User: The target is a transcriptional regulator from Anoxybacillus.

Target sequence: MKFASKSEEIKFYVLEFLADGQEHSREEIKEYVMKRASHSDFTEGTFAGSLYDLAQRKKIESVRRGVYRINDIRNQDAHHKDYDPQKETLHDKCVAILNNTIKELRQTANEIDILDVSQEDLRLITQIKEVISSLQRHIQSFEK

Starting nanobody, numbered sequentially: EVQLVESGGGLVQAGGSLRLSCVASGIDFNIFLMAWYRQPPGNERDWVATIGIFRIRYADSVKGRFTVSRDNAKNTLYLQMNSLEPEDTATYYCWDIPRNIWGQGTLVTVSS

Structure prediction before any mutation:
């Protein structure tokens, strides 16, 4: 299997290591990735950027300085206060739906163009990009 | 769009075996990084095993008893569970880690 970039390869092995759901230090993660990546010569900057990107995308979380855990296992056990968590605002719900819709549209458009792109597919990709742009403007309006 | 459906759970006596299946459906499915987790009654989900491109990892509590395998032609991940113990009683979930998609789970009950 080949990865599209060193960063994508690093992210794969970070997720593989953290899949046990336990807390791991940055150094443990780096050592795991170094032993498995096709190129052990990735820079510290590339590794740090890969961790940052995973954290920004909420795939992993920094539990404390230099310690990480895979995200989303804990969210299913999140408490719930009868009163406050169900008061997640309509705004928050709408923004989450729109962001997820944008994500799915981008993924779909990227998959369409792999090997055989028809004229109909090109029109659809263009329309999807226009819809994404519109949704992003609406999300920005919601977050003012 | 990608869905994971676990099956194969049930009631089994201690010492017995079960084989769980996790069938993936959806467009452009590829199974590169998957995990099995289990949730004992009243507890949090516990890691069981991870299957990546080149490596399978097991929790210490299941090493030697559980085997993960994959059938790419059927888009199916398997968990063969042997020498089952009452402590293995849990709802078992498969997880597509990069897509962050969980199945609904299949209940395994091991009687003493």
């Amino acid at each position: 299997m080949k990865f599209a970039s060193k960063s994508e390869e690093i992210k794969f092995y970070v997720l593989e290591f953290l899949a046990d759901g336990q807390e791991h230090s940055r150094e443990e993660i780096k050592e795991y990735v170094m032993k498995r990546a096709s190129h052990s010569d990735f820079t510290e900057g590339t590794f740090a950027g890969s961790l940052y990107d995973l954290a920004q995308r909420k795939k992993i979380e920094s539990v404390r300085r230099g310690v990480y855990r895979i995200n989303d296992i804990r969210n299913q056990d999140a408490h719930h206060k009868d009163y406050d968590p169900q008061k997640e605002t309509l705004h928050d719900k709408c923004v989450a739906i729109l962001n997820n819709t944008i994500k799915e549209l981008r993924q779909t458009a990227n998959e369409i163009d792999i090997l055989d792109v028809s004229q109909e597919d090109l029109r659809l990709i263009t329309q999807i990009k226009e819809v994404i742009s519109s949704l992003q403007r609406h999300i920005q309006s919601f977050e003012k | 769009e990608v869905q994971l459906v676990e099956s194969g759970g049930g009631l089994v006596q201690a010492g017995g075996s079960l084989r769980l299946s996790c069938v993936a459906s959806g467009i452009d499915f590829n199974i590169f990084l998957m995990a099995w987790y289990r949730q004992p009654p009243g507890n949090e989900r516990d890691w069981v095993a991870t299957i990546g491109i080149f490596r399978i990892r097991y929790a210490d509590s299941v090493k030697g008893r559980f085997t993960v395998s994959r059938d790419n032609a059927k888009n199916t991940l398997y968990l063969q569970m042997n020498s089952l113990e009452p402590e293995d009683t849990a709802t078992y979930y498969c997880w597509d880690i990069p897509r962050n998609i969980w199945g609904q789970g299949t209940l395994v009950t091991v009687s003493s």

All structures and outcomes here are computed predictions, judged at the interface, rather than measurements.

What happens with F32L in the nanobody's CDR1 and N100R in CDR3?

Model: The starting design has no reliable pose, so neither Phe32 nor Asn100 has known partners. The predicted effect is negative. The mutant cannot be placed reliably either, leaving no contacts to explain why.

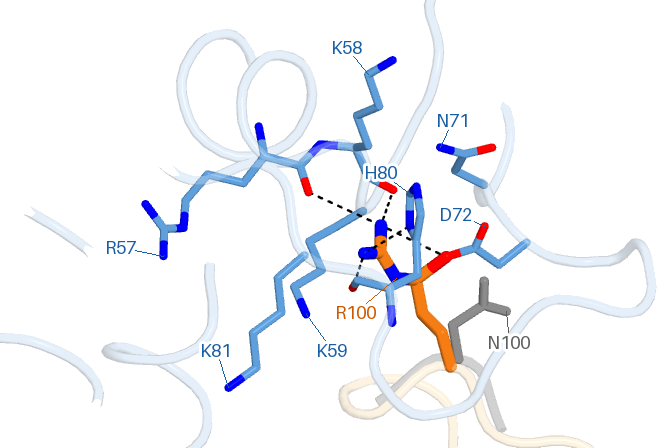
N100R near target Lys59 and Asp72, with the old binder overlaid on the new pose, the old side chain gray, the new orange and target residues blue. These views use one predicted model apiece and draw its polar contacts as dashes; the text counts only contacts that most of the models share.

User: What about I53L in CDR2 with I97V in CDR3?

Model: Neither isoleucine has assignable contacts. The pair is predicted to be beneficial and becomes the template, the design that further edits build on. A credible pose emerges: Leu53 packs against target Met1, Phe3 and Phe12, while Val97 meets target Ala19 and hydrogen-bonds through its backbone to target Lys59. The reshaped side chains may fit these nonpolar surfaces better, though neither can be credited separately.

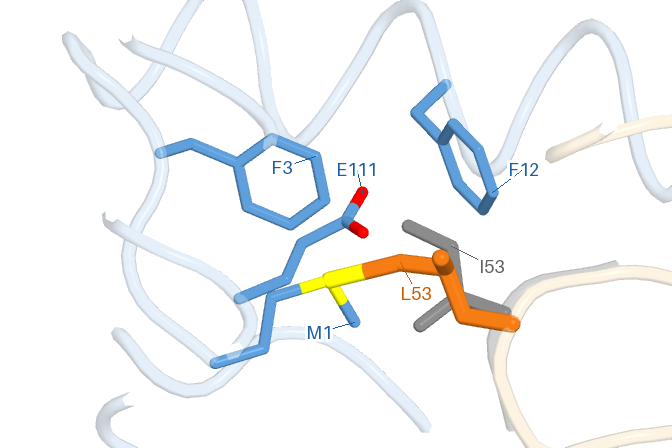
I53L among target Met1, Phe3 and Phe12, with the old binder overlaid.

User: And N100G?

Model: Asn100 rests against target Asp72. The modelled interaction gets weaker, and the pose becomes uncertain. Glycine probably gives up that contact while making CDR3 floppier.

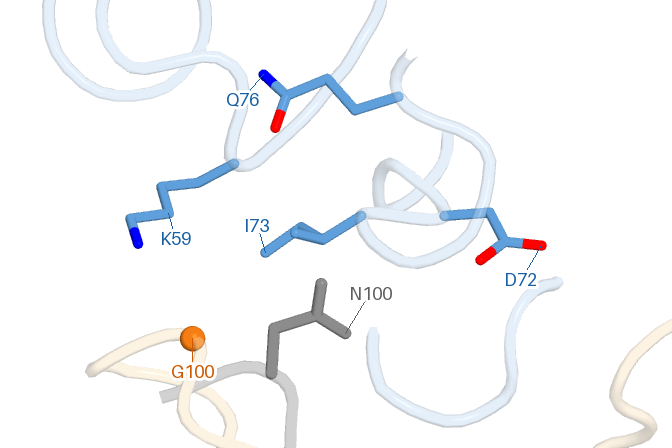
N100G near target Lys59, Asp72 and Ile73.

User: How does P98R fare in the same loop?

Model: Pro98 makes a backbone hydrogen bond to target Lys59. The predicted effect is positive, and this mutant is the new template. The pose shifts, with Arg98 keeping the bond and adding contact with target Phe12. Its long side chain plausibly reaches an aromatic surface that proline cannot.

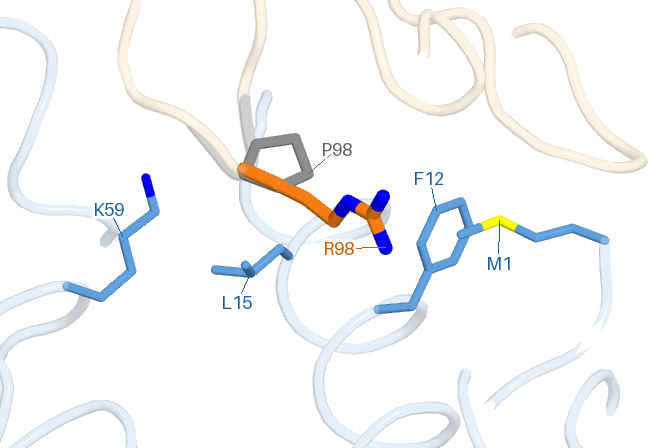
P98R near target Phe12 and Lys59, with the old binder overlaid.

User: What does L53R do?

Model: Leu53 now lies against target Met1 and Phe12. The edit is predicted to be strongly deleterious, and no dependable pose remains. A charged group is probably costly to bury in this greasy patch.

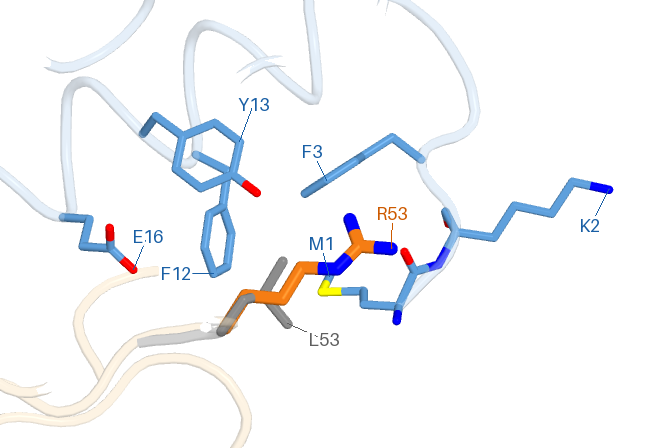
L53R on the earlier pose, near target Met1, Phe3 and Phe12.

User: What about I31K in CDR1?

Model: Ile31 has no consistent partner on the target. The modelled interaction gets weaker. Lys31 hydrogen-bonds to the backbone of target Lys2, but the nanobody's framework Tyr37 loses its bond to the backbone of target Asp20. The new bond may be worth less than the one it costs.

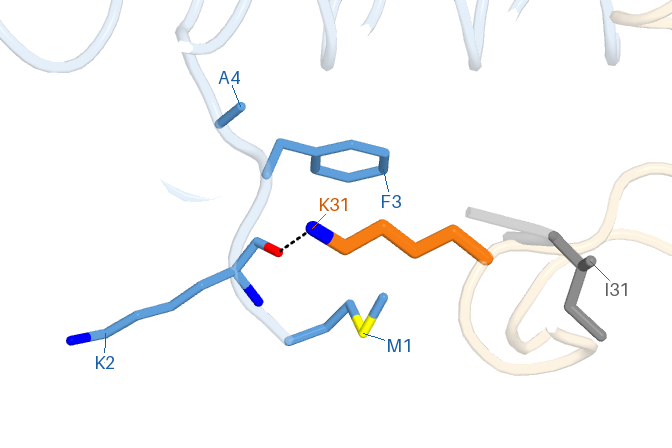
I31K beside target Met1, Lys2 and Phe3.

User: And F54W in CDR2?

Model: Phe54 makes no lasting target contact. The predicted effect is strongly negative. Trp54 packs against and hydrogen-bonds to target Tyr13, but the pose moves: nanobody Trp95 leaves target Asp72, and nanobody Val97 loses its bond to target Lys59. Accommodating the larger ring seems to pull CDR3 out of place.

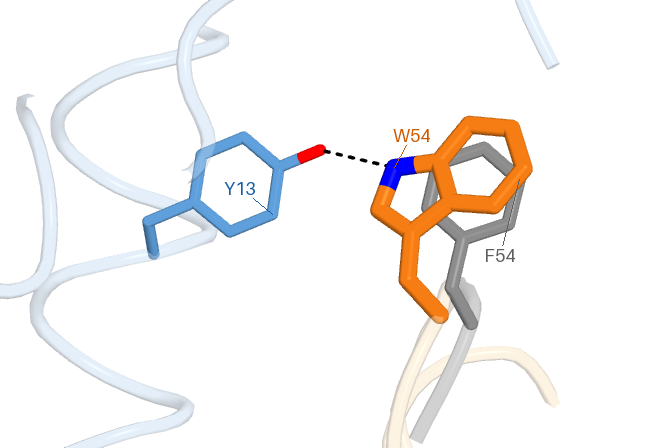
F54W beside target Tyr13.

User: What if CDR2 takes R55Y and R57F together?

Model: Arg55 lies against target Arg36, despite their like charges. Arg57 forms a salt bridge with target Asp20, hydrogen-bonds to the backbone of target Glu16 and Phe17, and packs on target Phe17 and Tyr32. The modelled interaction gets much weaker, with no trustworthy pose. Phenylalanine cannot make Arg57's polar bonds, a likely cause, although R55Y may contribute.

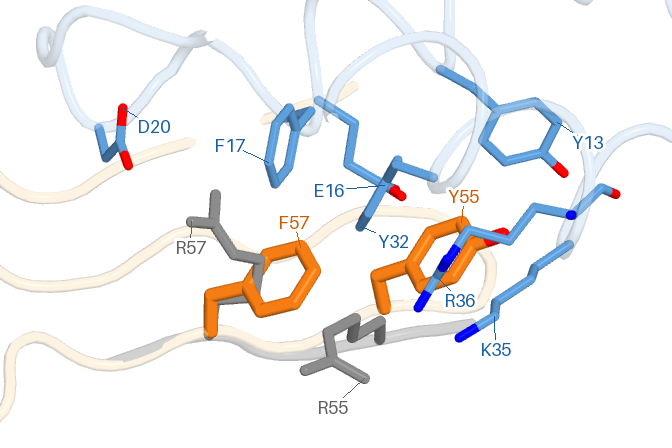
R55Y and R57F on the earlier pose, near target Glu16, Asp20 and Arg36.

User: How about R57S with V97P?

Model: Arg57 holds that same network, while Val97 contacts target Ala19 and Lys59. The combination is predicted to be deleterious. In a shifted pose, Ser57 has no stable partner and Pro97 only grazes target Leu15, Ala19 and Lys59. Nanobody Arg98 gains target Leu15, but nanobody Trp95 loses target Asp72. Serine is probably too short, and proline restricts the backbone and lacks an amide hydrogen, so either could be responsible.

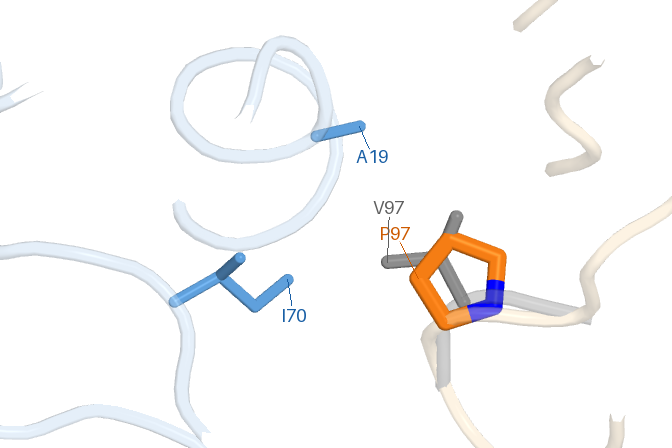
V97P near target Ala19 and Ile70, with the old binder overlaid.

User: What comes of W95R plus N100Y in CDR3?

Model: Trp95 covers target Ala19, Ile70, Asp72 and Ile73, and Asn100 touches target Asp72. The predicted effect is negative. The nanobody repositions, with Arg95 bonding to the backbone of target Asn71 and Asp72, and Tyr100 bonding to that of target Lys59 and packing nearby. Its framework Glu44 gains a salt bridge to target Arg74, but its Tyr37 and Val97 lose hydrogen bonds. The new contacts apparently cannot replace those bonds and tryptophan's broad packing.

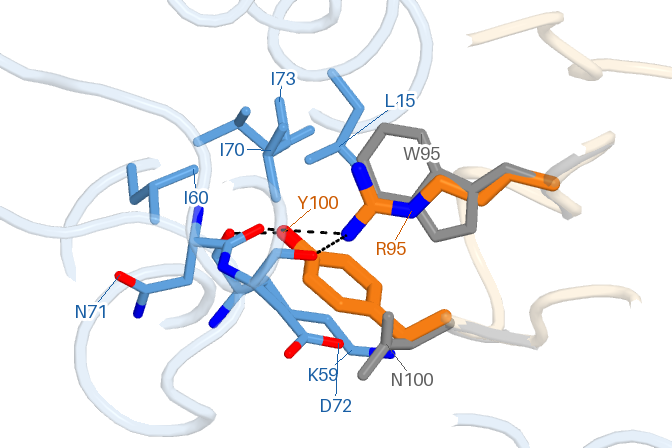
W95R and N100Y near target Lys59, Ile70 and Asp72, with the old binder overlaid.

User: What does F54D do?

Model: Phe54 is still without a regular partner. The modelled interaction gets stronger, so this mutant becomes the template. Asp54 has no regular partner either, and contacts do not explain the gain. A small polar residue may simply suit this loop position better than a ring.

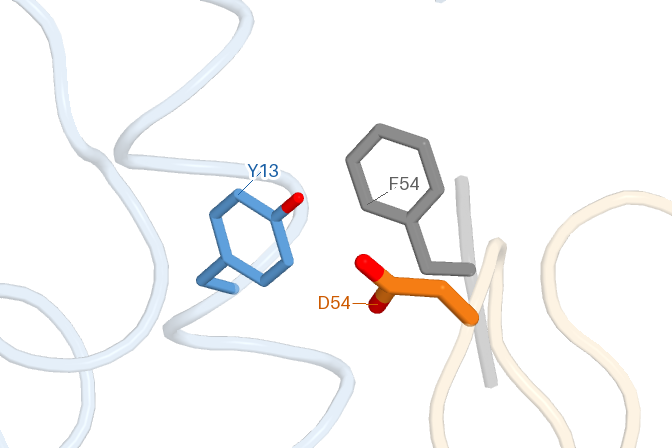
F54D near target Tyr13.

User: And I56P, also in CDR2?

Model: Ile56 does not consistently touch the target. The edit is predicted to be neutral, and the template stays. Pro56 makes no firm contact, but nanobody Leu53 and Asp54 gain backbone bonds to target Glu16, and Leu53 reaches target Tyr13. Nanobody Arg55 loses its packing on target Arg36, so the changes may roughly cancel.

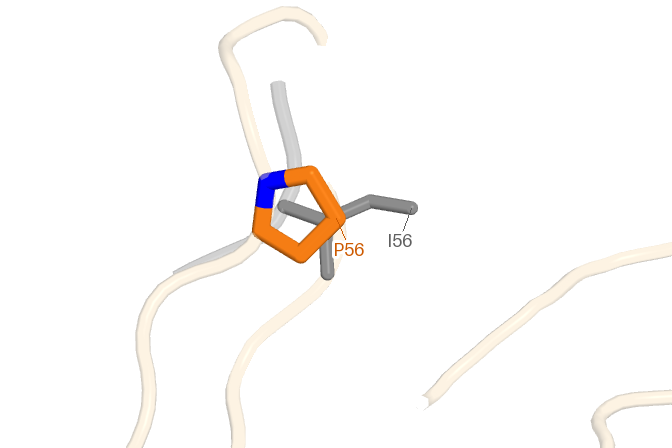
I56P, with no target residue close enough to draw.

User: What about L53D combined with R98L?

Model: Leu53 packs against target Met1, Phe3 and Phe12. Arg98 touches target Phe12 and Pro85 and bonds to target Lys59. The predicted effect is negative. Asp53 swaps its packing for hydrogen bonds to target Tyr13 and Glu16, while Leu98 keeps only target Phe12. The nanobody's Trp102 gains target Gln76, but its Phe32 and Trp95 lose target Phe12 and Ala19, respectively. Reduced nonpolar packing is a plausible cause.

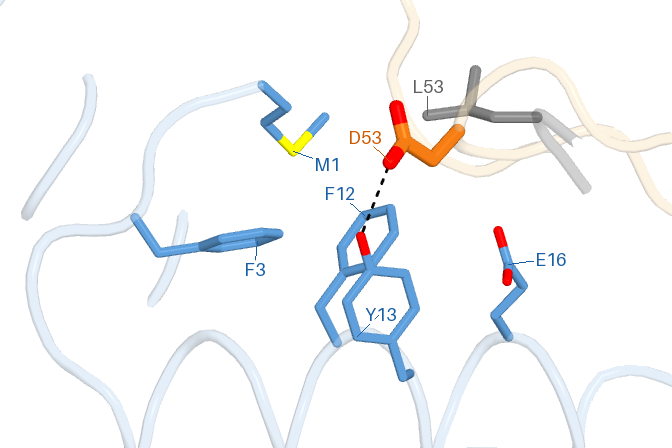
L53D near target Phe12, Tyr13 and Glu16.

User: How does D28P in CDR1 do?

Model: Asp28 only brushes target Gln86. The edit is predicted to be highly deleterious, and the nanobody can no longer be placed with confidence. So slight a contact hardly explains this; proline may distort the loop.

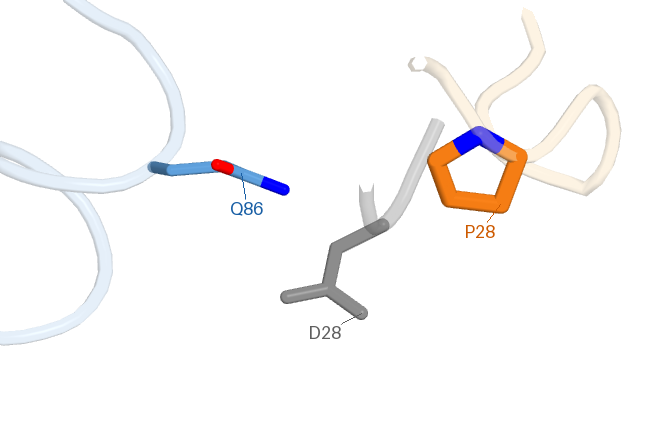
D28P on the earlier pose, near target Gln86.

User: What does L53R do on the current template?

Model: Here Leu53 touches target Phe3 as well as Met1 and Phe12. The modelled interaction gets far weaker, again without a reliable pose. This supports the inference that the patch favors an uncharged side chain.

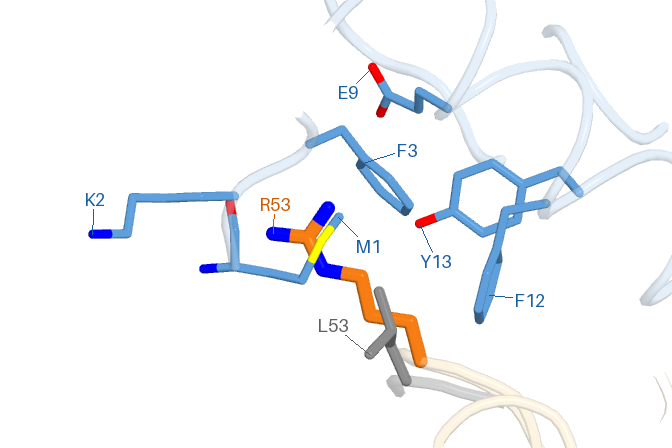
L53R on the earlier pose, near target Met1, Phe3 and Phe12.

User: And R98L alone?

Model: Arg98 spans target Phe12 and Pro85, with its backbone bonded to target Lys59. The predicted effect is negative. Leu98 keeps the Phe12 and Lys59 contacts but misses Pro85. As the pose shifts, nanobody Phe32 loses target Phe12, and nanobody Trp95 loses target Ala19 and Asp72. Arginine's reach seems to help seat the nanobody, and losing it could also explain the result with L53D.

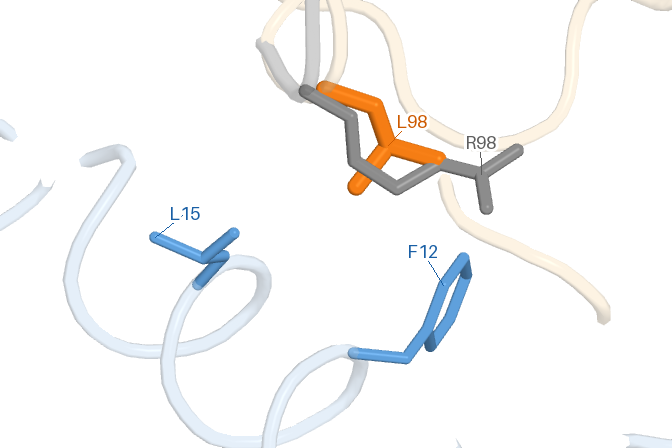
R98L near target Phe12 and Leu15, with the old binder overlaid.

User: What happens with R55Y and V97G?

Model: Arg55 lies against target Tyr32 and Arg36, while Val97 packs on target Ala19 and bonds to target Lys59. The pair is predicted to be severely deleterious, leaving no credible pose. Glycine may loosen CDR3, or tyrosine may fit poorly; the two effects cannot be separated.

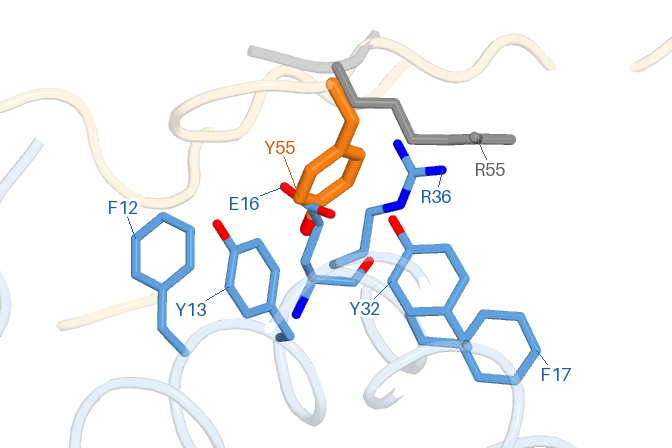
R55Y on the earlier pose, near target Tyr32 and Arg36.

User: Which design is best overall, and what does this target want?

Model: The template carrying I53L, F54D, I97V and P98R is predicted to be far better than the start, with a confidently modelled interface.

Its sequence: EVQLVESGGGLVQAGGSLRLSCVASGIDFNIFLMAWYRQPPGNERDWVATIGLDRIRYADSVKGRFTVSRDNAKNTLYLQMNSLEPEDTATYYCWDVRRNIWGQGTLVTVSS

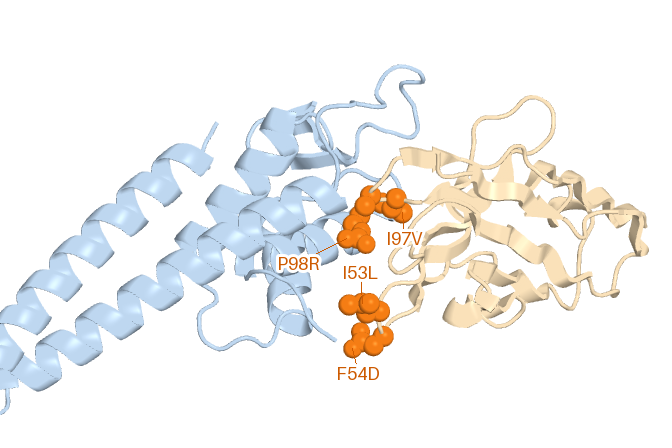
The final complex, with the target pale blue, the binder pale orange and changed side chains as orange spheres.

The predictions favor nonpolar cover for target Met1, Phe3 and Phe12 from nanobody Leu53, with its Phe32 and Leu33 also meeting Phe12. In CDR2, they favor arginine at 57 to engage target Asp20 and the nearby backbone, and a small polar residue at 54. In CDR3, they favor broad aromatic Trp95 over target Ala19, Ile70 and Ile73, compact Val97 and long Arg98 with backbones bonded to target Lys59, and Asn100 against target Asp72. Framework Tyr37 adds hydrogen bonds to the target backbone from Ala19 to Gly21. Nanobody positions 55, 57, 95 and 97 change only in paired edits, so their individual preferences are less certain.

The predictions argue against charge at nanobody position 53, tryptophan at 54, proline at 28, lysine at 31, leucine at 98 and glycine at 100, and against new contacts that come at the expense of established ones.